# Fitting a minibinder to a phage head-tail connector protein

How can a binder built on β-strands cover a largely helical surface where hydrophobic side chains lie among polar and acidic ones? It must bury the former while leaving the latter with water or suitable partners. The target here is a phage gp6-like head-tail connector protein from Lactobacillaceae, and the binder has 80 residues. All structures and outcomes are computed, by predicting each complex and scoring its interface, and none is measured.

Target sequence: MEHDALFEEFKTHIEWEDSMDDSMLDRYLEMARQYVRNATGNETDQLVLMVAAILNDYRVPEKEMATALDSLTPFFIQEVYSNDTVNQSSEA

Starting binder sequence: SKYNVRIIVFDKDLNELARQDLEDATPTVTFTITFKGKDGKDITVERTQTFPDGWPGMAVIKIDDENGNPYFLIIRMRPQ

Backbone model:
Amino acid sequence: MEHDALFEEFKTHIEWEDSMDDSMLDRYLEMARQYVRNATGNETDQLVLMVAAILNDYRVPEKEMATALDSLTPFFIQEVYSNDTVNQSSEA
Amino acid sequence: SKYNVRIIVFDKDLNELARQDLEDATPTVTFTITFKGKDGKDITVERTQTFPDGWPGMAVIKIDDENGNPYFLIIRMRPQ
């Protein structure tokens, strides 16, 4: 997959260096996009980066990864609340 | 293909109002949860939720009561 500006931000976010293995970064970023969209209805870049970093740190779906993802709940609530408040007057 | 599901309701200040745990669920889950709103009235939500298989998932659903007070229904799904 061709990568974009968010992919470069992801590398910066995880403090990536040329000596590191980058073979899974595209996959983690795509999985993060899906997770954030499923959770909030949007692909807000900062939330995507936070999820992608967790996937990169834990690498397998286990209790510790799930607990780390659950810790993002307040940020996801804020995203849903902010979008609904801003968009209510413009909803058709 | 077995999941633990936790349903939690929060108010806007992140106070927990209700919780329900389901074990051995499939990726499609149907539930009913009741919580007491800010105005003291019971609010009941019935919902069927489907998640992608094989990974943890989350859904955040905003619910408004009749006076416009917001609540957040959180559905967390974890593979066993």

Each step makes substitutions in the parent, the best binder so far, and is compared with it.

## The central strand and the adjoining loop

Problem 1. What does Gly57→Gln/Asp64→Ala do at the two ends of the binder's fifth strand?

Solution. The variant comes out ahead in the prediction and becomes the parent. Gly57 only grazes target Tyr35, whereas Gln57 hydrogen-bonds to target Asn38. Asp64 sits near the like charge of target Asp84; Ala64 instead rests against target Val86 and makes a backbone hydrogen bond to Ser89. The added polar partner, the relieved repulsion or both may be responsible.

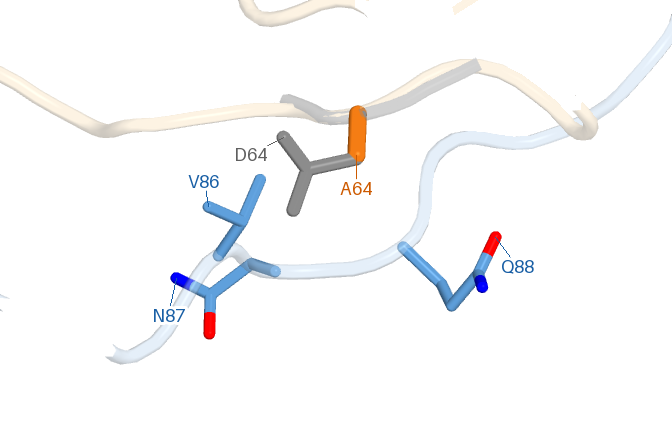
Asp64→Ala near target Val86, Asn87 and Gln88, with the old side chain gray, the new one orange and target residues blue. In every panel, a dashed line is a polar contact in that particular model; the text follows the consensus of the predictions, so the two can differ.

Problem 2. How does Lys12→Arg/Pro56→Lys/Met58→Gly fare?

Solution. It is far inferior by the score, and no reliable pose emerges. In the parent, Lys12 hardly reaches target Tyr81, loop residue Pro56 lies against target Pro61 and Leu69, and Met58 meets target Tyr35 and Phe76 while its backbone hydrogen-bonds to Ala39. Trading hydrophobic side chains for a charge and a flexible glycine plausibly undermines this patch.

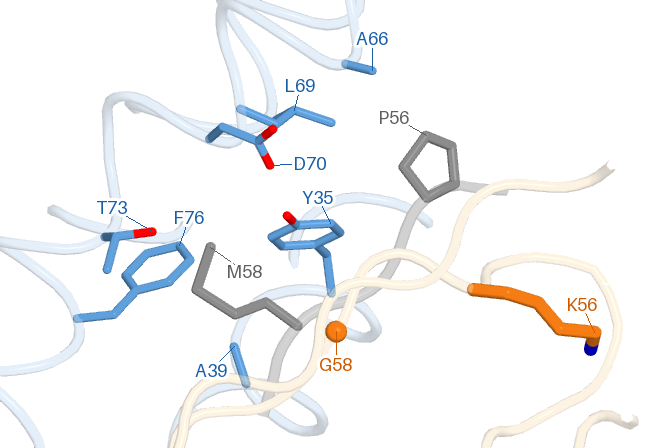
Met58→Gly and Pro56→Lys, with target residues including Tyr35, Leu69 and Phe76.

Problem 3. What follows from Lys12→Arg/Met58→Ala?

Solution. This pair falls far behind in the prediction. Arg12 gains a hydrogen bond to target Tyr81, but Ala58 keeps only target Tyr35, losing Phe76 and the backbone bond to Ala39. Binder Trp55 and Pro56 also leave target Pro61. A methyl group is probably too small here, though Arg12 accompanies both this substitution and the glycine, so it cannot be cleared.

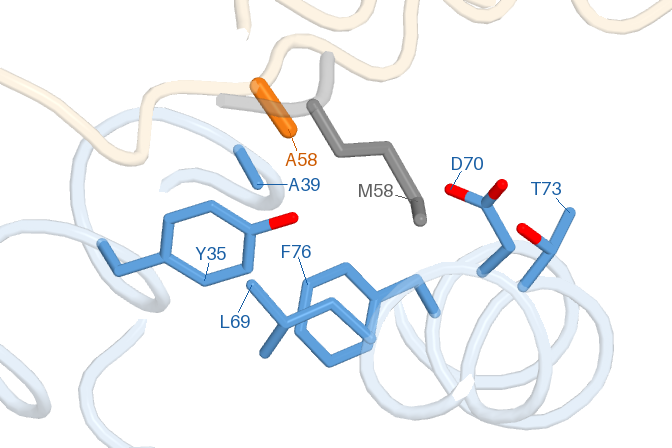
Met58→Ala among target Tyr35, Ala39, Thr73 and Phe76.

Problem 4. Where does Asp42→Glu/Ile43→Leu/Pro56→Leu stand?

Solution. It ranks behind the parent. On the fourth strand, Asp42's backbone bond to target Ala92 and Ile43's faint contact with the target's tail both disappear. Leu56 meets target Met65 and Ala66 in place of Pro61 and Leu69, and binder Trp55 loses Pro61 too. Proline's ring may shape this loop in a way leucine cannot.

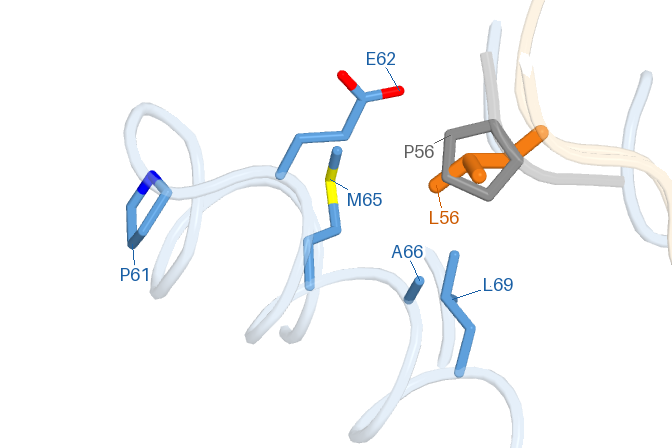
Pro56→Leu beside target Pro61, Met65, Ala66 and Leu69.

Problem 5. What is the effect of Met58→Leu/Asp65→Leu/Ile74→Phe?

Solution. The design is greatly inferior by the score and has no dependable pose. In the parent, Met58 sits against the target's aromatic rings, Ile74 on the sixth strand meets target Thr73 and Ile77, and Asp65 just brushes target Ser89. Leucine's branching or phenylalanine's bulk may crowd the helices, but without a pose the cause remains open.

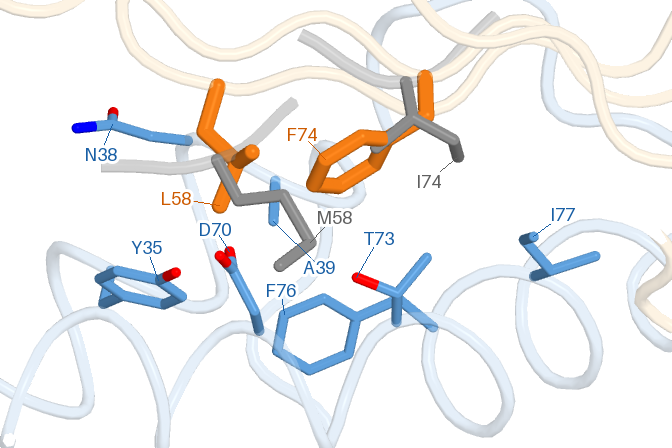
Met58→Leu and Ile74→Phe, with target residues including Tyr35, Thr73, Phe76 and Ile77.

Problem 6. How does Met58→Ile/Arg76→Ala compare?

Solution. It comes out behind, by less than the other variants at position 58. Ile58 preserves the contacts with target Tyr35 and Phe76 and the backbone bond to Ala39. Ala76, however, gives up arginine's salt bridge to target Asp70 and hydrogen bond to Thr73. Leaving those polar groups without this partner is a likely cost, though isoleucine may contribute.

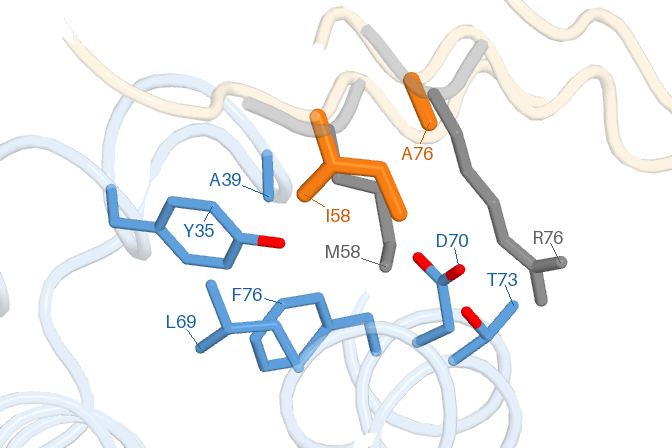
Met58→Ile and Arg76→Ala, with target residues including Tyr35, Asp70, Thr73 and Phe76.

## The loops and the rim

Problem 7. What does Pro52→Gln/Lys62→Tyr/Arg78→Leu bring?

Solution. The result is inferior by the score. Gln52 only skims target Asn38, on which proline rests. Tyr62 meets target Tyr81 and Asp84, replacing lysine's contacts with Thr85 and Val86 and backbone bond to Asn87. Leu78 touches target Pro61 and Ala66 but cannot form a salt bridge to Asp70. The pose shifts, and binder Arg6 takes over that bridge while Trp55 leaves target Pro61 and Met65.

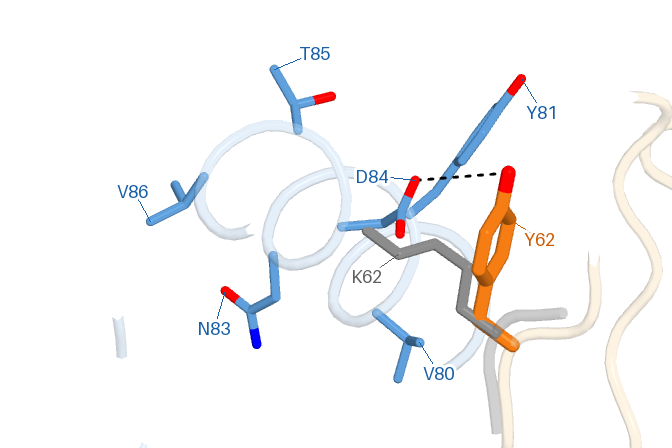
Lys62→Tyr near target Tyr81, Asp84, Thr85 and Val86.

Problem 8. How does the design respond to Ile43→Phe/Asp65→Glu?

Solution. It drops behind in the prediction. Phe43 loses isoleucine's slight touch on target Ser90 and Ala92 and finds no lasting partner. Glu65, longer than aspartate, comes near the like charge of target Asp84. Repulsion may help explain the shifted pose, in which binder Trp55 and Pro56 lose target Pro61.

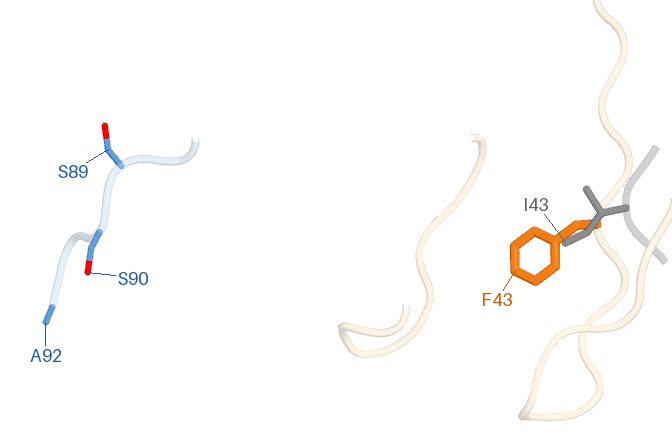
Ile43→Phe near target Ser89, Ser90 and Ala92.

Problem 9. What happens with the loop substitutions Leu14→Gly/Pro52→Arg/Trp55→Phe?

Solution. The parent remains superior by the score. Gly14 abandons leucine's contacts with target Pro74 and Ile77. Phe55 keeps target Met31 and meets Tyr35 and Leu55, but misses Pro61 and Met65, which the larger tryptophan reaches. Arg52 swaps contact with target Asn38 for a hydrogen bond to Gln34, apparently too little to offset the lost hydrophobic cover.

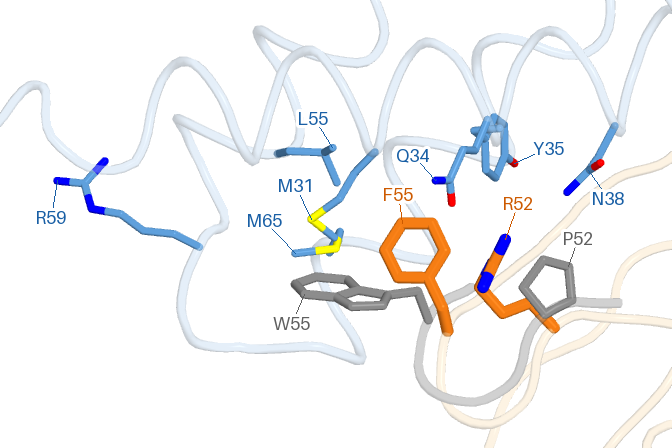
Trp55→Phe and Pro52→Arg, with target residues including Met31, Gln34, Asn38 and Met65.

Problem 10. Where does Leu14→Phe/Pro79→Arg land?

Solution. It lands behind the parent. Phe14 keeps target Pro74 and Ile77 and adds Thr73, while Arg79 forms a salt bridge to target Glu62 where proline has no steady partner. Elsewhere, binder Trp55 moves from target Pro61 and Met65 toward Tyr35, and binder Pro52 loses target Asn38. The local gains may come at the expense of that loop's fit.

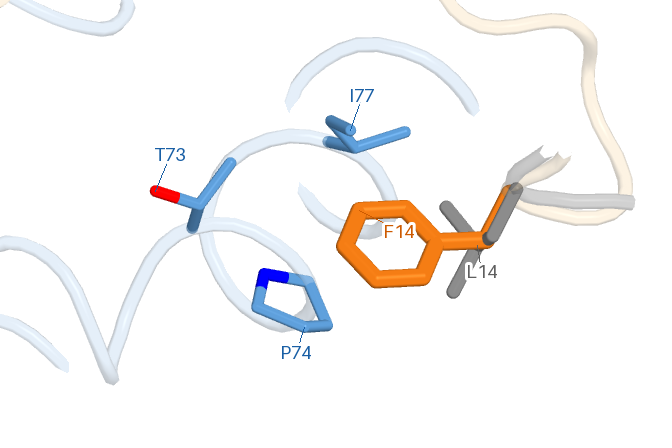
Leu14→Phe beside target Thr73, Pro74 and Ile77.

Problem 11. What comes of Gly54→Leu/Lys62→Val/Arg78→Phe?

Solution. By the score, the variant is inferior. Position 54 makes no steady contact either way. Val62 trades the target's tail for Val80, and Phe78 loses the salt bridge to target Asp70 and scarcely meets Ala66. The pose shifts, taking binder Trp55 off target Met31 and Pro61. As in step 7, positions 62 and 78 change together, so their costs cannot be separated.

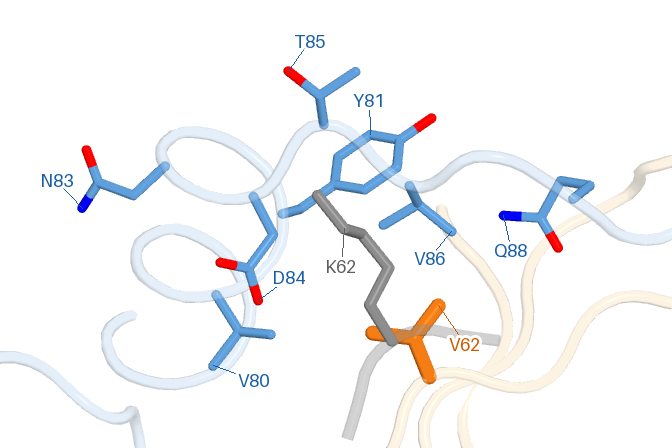
Lys62→Val near target Val80, Thr85, Val86 and Gln88.

## Around target Ile77, Tyr81 and the tail

Problem 12. How does Lys12→Met/Phe72→Tyr perform?

Solution. It comes out behind in the prediction. Met12, like lysine, only grazes target Tyr81, and Tyr72 retains phenylalanine's contacts with target Ile77, Val80 and Tyr81. The contacts do not explain the drop, although a hydroxyl could be costly on this hydrophobic patch.

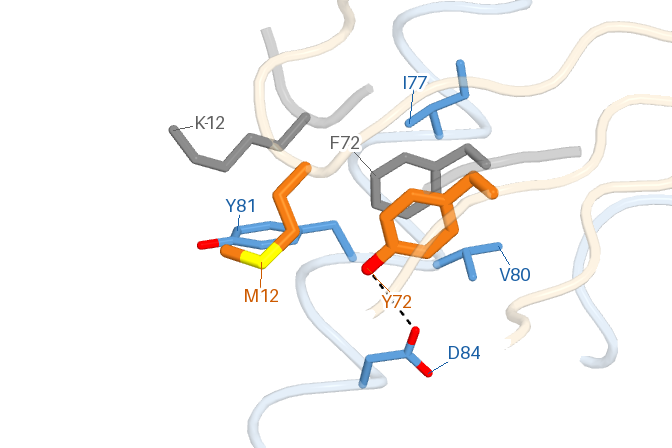
Phe72→Tyr and Lys12→Met near target Ile77, Val80, Tyr81 and Asp84.

Problem 13. What does Thr44→Asn/Ala59→Ile do?

Solution. The variant is superior by the score and becomes the parent. Neither position gains a firm contact: 44 still just brushes the target's tail, and 59 its Asn38 and Ala39. Elsewhere, binder Met58 gains a backbone hydrogen bond to target Tyr35 and contact with Asp70, and binder Arg78 hydrogen-bonds to target Thr67. Isoleucine suits β-strands and may steady this one. Binder Pro52 loses target Asn38, and Trp55 loses target Pro61 and Met65, so those losses alone need not set a design back.

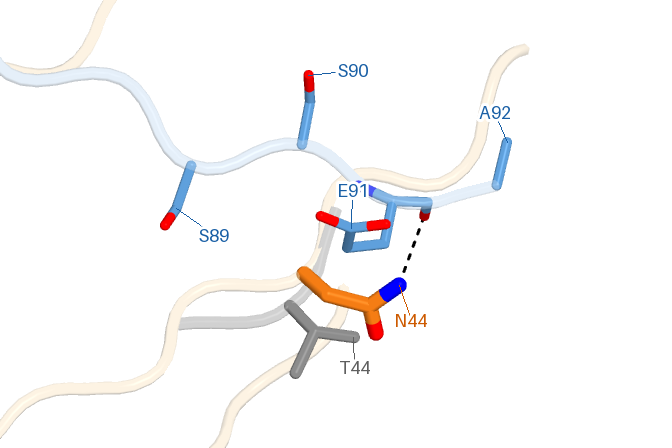
Thr44→Asn near target Ser89, Ser90, Glu91 and Ala92.

Problem 14. How does Ile43→Lys/Pro70→Lys measure up?

Solution. It is about level with the parent, which is retained. Lys43 exchanges contact with target Ser90 for a faint approach to Glu91 and Ala92, and Lys70 loses proline's contact with target Tyr81. Binder Trp55 regains target Pro61 and Met65. Either the changes cancel or these peripheral contacts matter little.

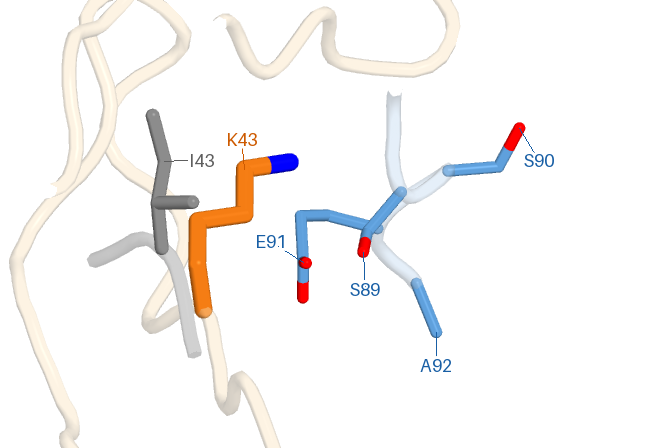
Ile43→Lys near target Ser89, Ser90, Glu91 and Ala92.

Problem 15. What results from Phe10→Val/Asp42→Arg/Pro79→Lys?

Solution. The prediction is roughly a tie, and the parent stays. On the first strand, Val10 hardly reaches target Ile77, which phenylalanine contacts. Arg42 just brushes target Ala92, and Lys79 loses proline's faint touch on target Glu62. Renewed contacts of binder Trp55 and Pro56 with target Pro61 may compensate for the smaller side chain at 10.

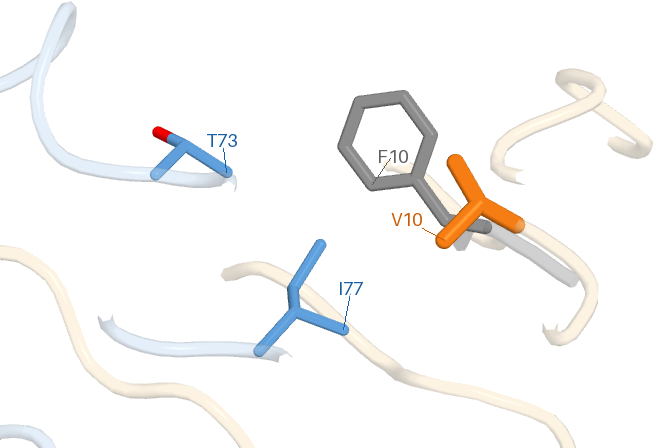
Phe10→Val beside target Thr73 and Ile77.

## The faces of the target helices

Problem 16. Where does Lys41→His/Ile74→Val/Arg76→His rank?

Solution. It moves ahead in the prediction and becomes the parent. Position 41 has no steady target contact before or after. Val74 keeps target Thr73 and Ile77, and His76 keeps both the contact with target Asp70 and the hydrogen bond to Thr73, without arginine's salt bridge. Binder Phe10, Trp55 and Pro56 gain target Thr73, Met65 and Leu69 respectively, while binder Arg78 loses its bond to target Thr67. The more compact side chains may let the sheet settle closer.

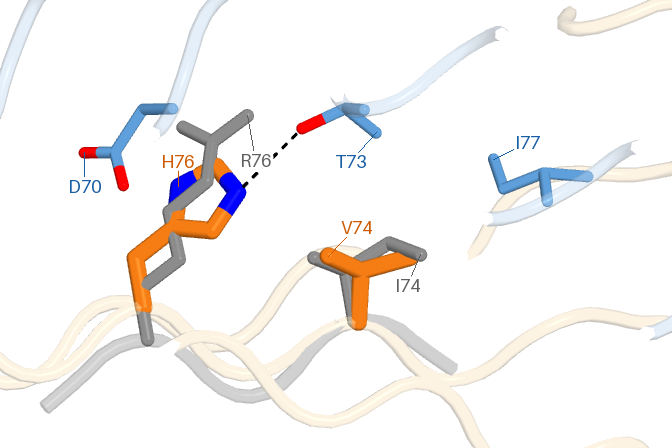
Arg76→His and Ile74→Val beside target Asp70, Thr73 and Ile77.

Problem 17. What is the outcome of Pro52→Lys/Gln57→Phe?

Solution. The variant is inferior by the score. Lys52 loses proline's slight touch on target Asn38. Gln57 hydrogen-bonds to target Asn38 and the Tyr35 backbone, whereas Phe57 merely lies against Asn38. Binder Met58 also loses its backbone bond to target Tyr35. Together with step 1, this suggests that the amide is useful, though neither step isolates it.

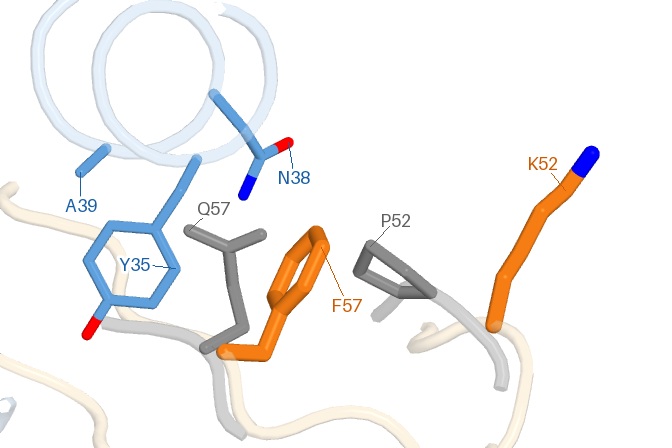
Gln57→Phe and Pro52→Lys near target Tyr35, Asn38 and Ala39.

## What the target wants

The best design comes from step 16 and carries Lys41→His/Thr44→Asn/Gly57→Gln/Ala59→Ile/Asp64→Ala/Ile74→Val/Arg76→His. It comes out far ahead of the start, with a confidently predicted interface.

Final binder sequence: SKYNVRIIVFDKDLNELARQDLEDATPTVTFTITFKGKDGHDINVERTQTFPDGWPQMIVIKIADENGNPYFLVIHMRPQ

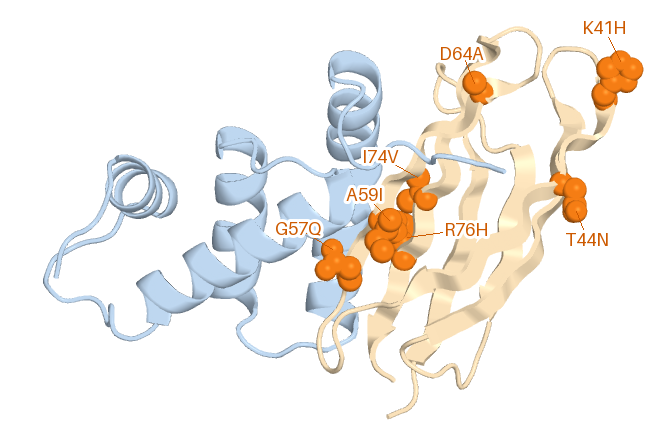
The whole final complex, with the target pale blue, the binder pale orange and side chains that differ from the start as orange spheres.

The predictions favor broad hydrophobic cover, with the caveat that every step changes more than one position. Binder Met58 supplies a long, flexible chain against target Tyr35 and Phe76, while Trp55 and Pro56 cover the patch around target Met31, Pro61, Met65 and Leu69. Binder Phe10, Leu14, Val60, Phe72 and a compact Val74 surround target Ile77, and Val60 also pairs its backbone with target Ala39.

At the polar edges, the predictions favor an amide at binder position 57 for target Tyr35 and Asn38, a hydrogen-bonding side chain at 76 for target Thr73, and arginine at 78 for target Asp70. They disfavor shrinking position 58, replacing Pro56, making 62 and 78 hydrophobic together, and bringing acidic side chains close to target Asp84.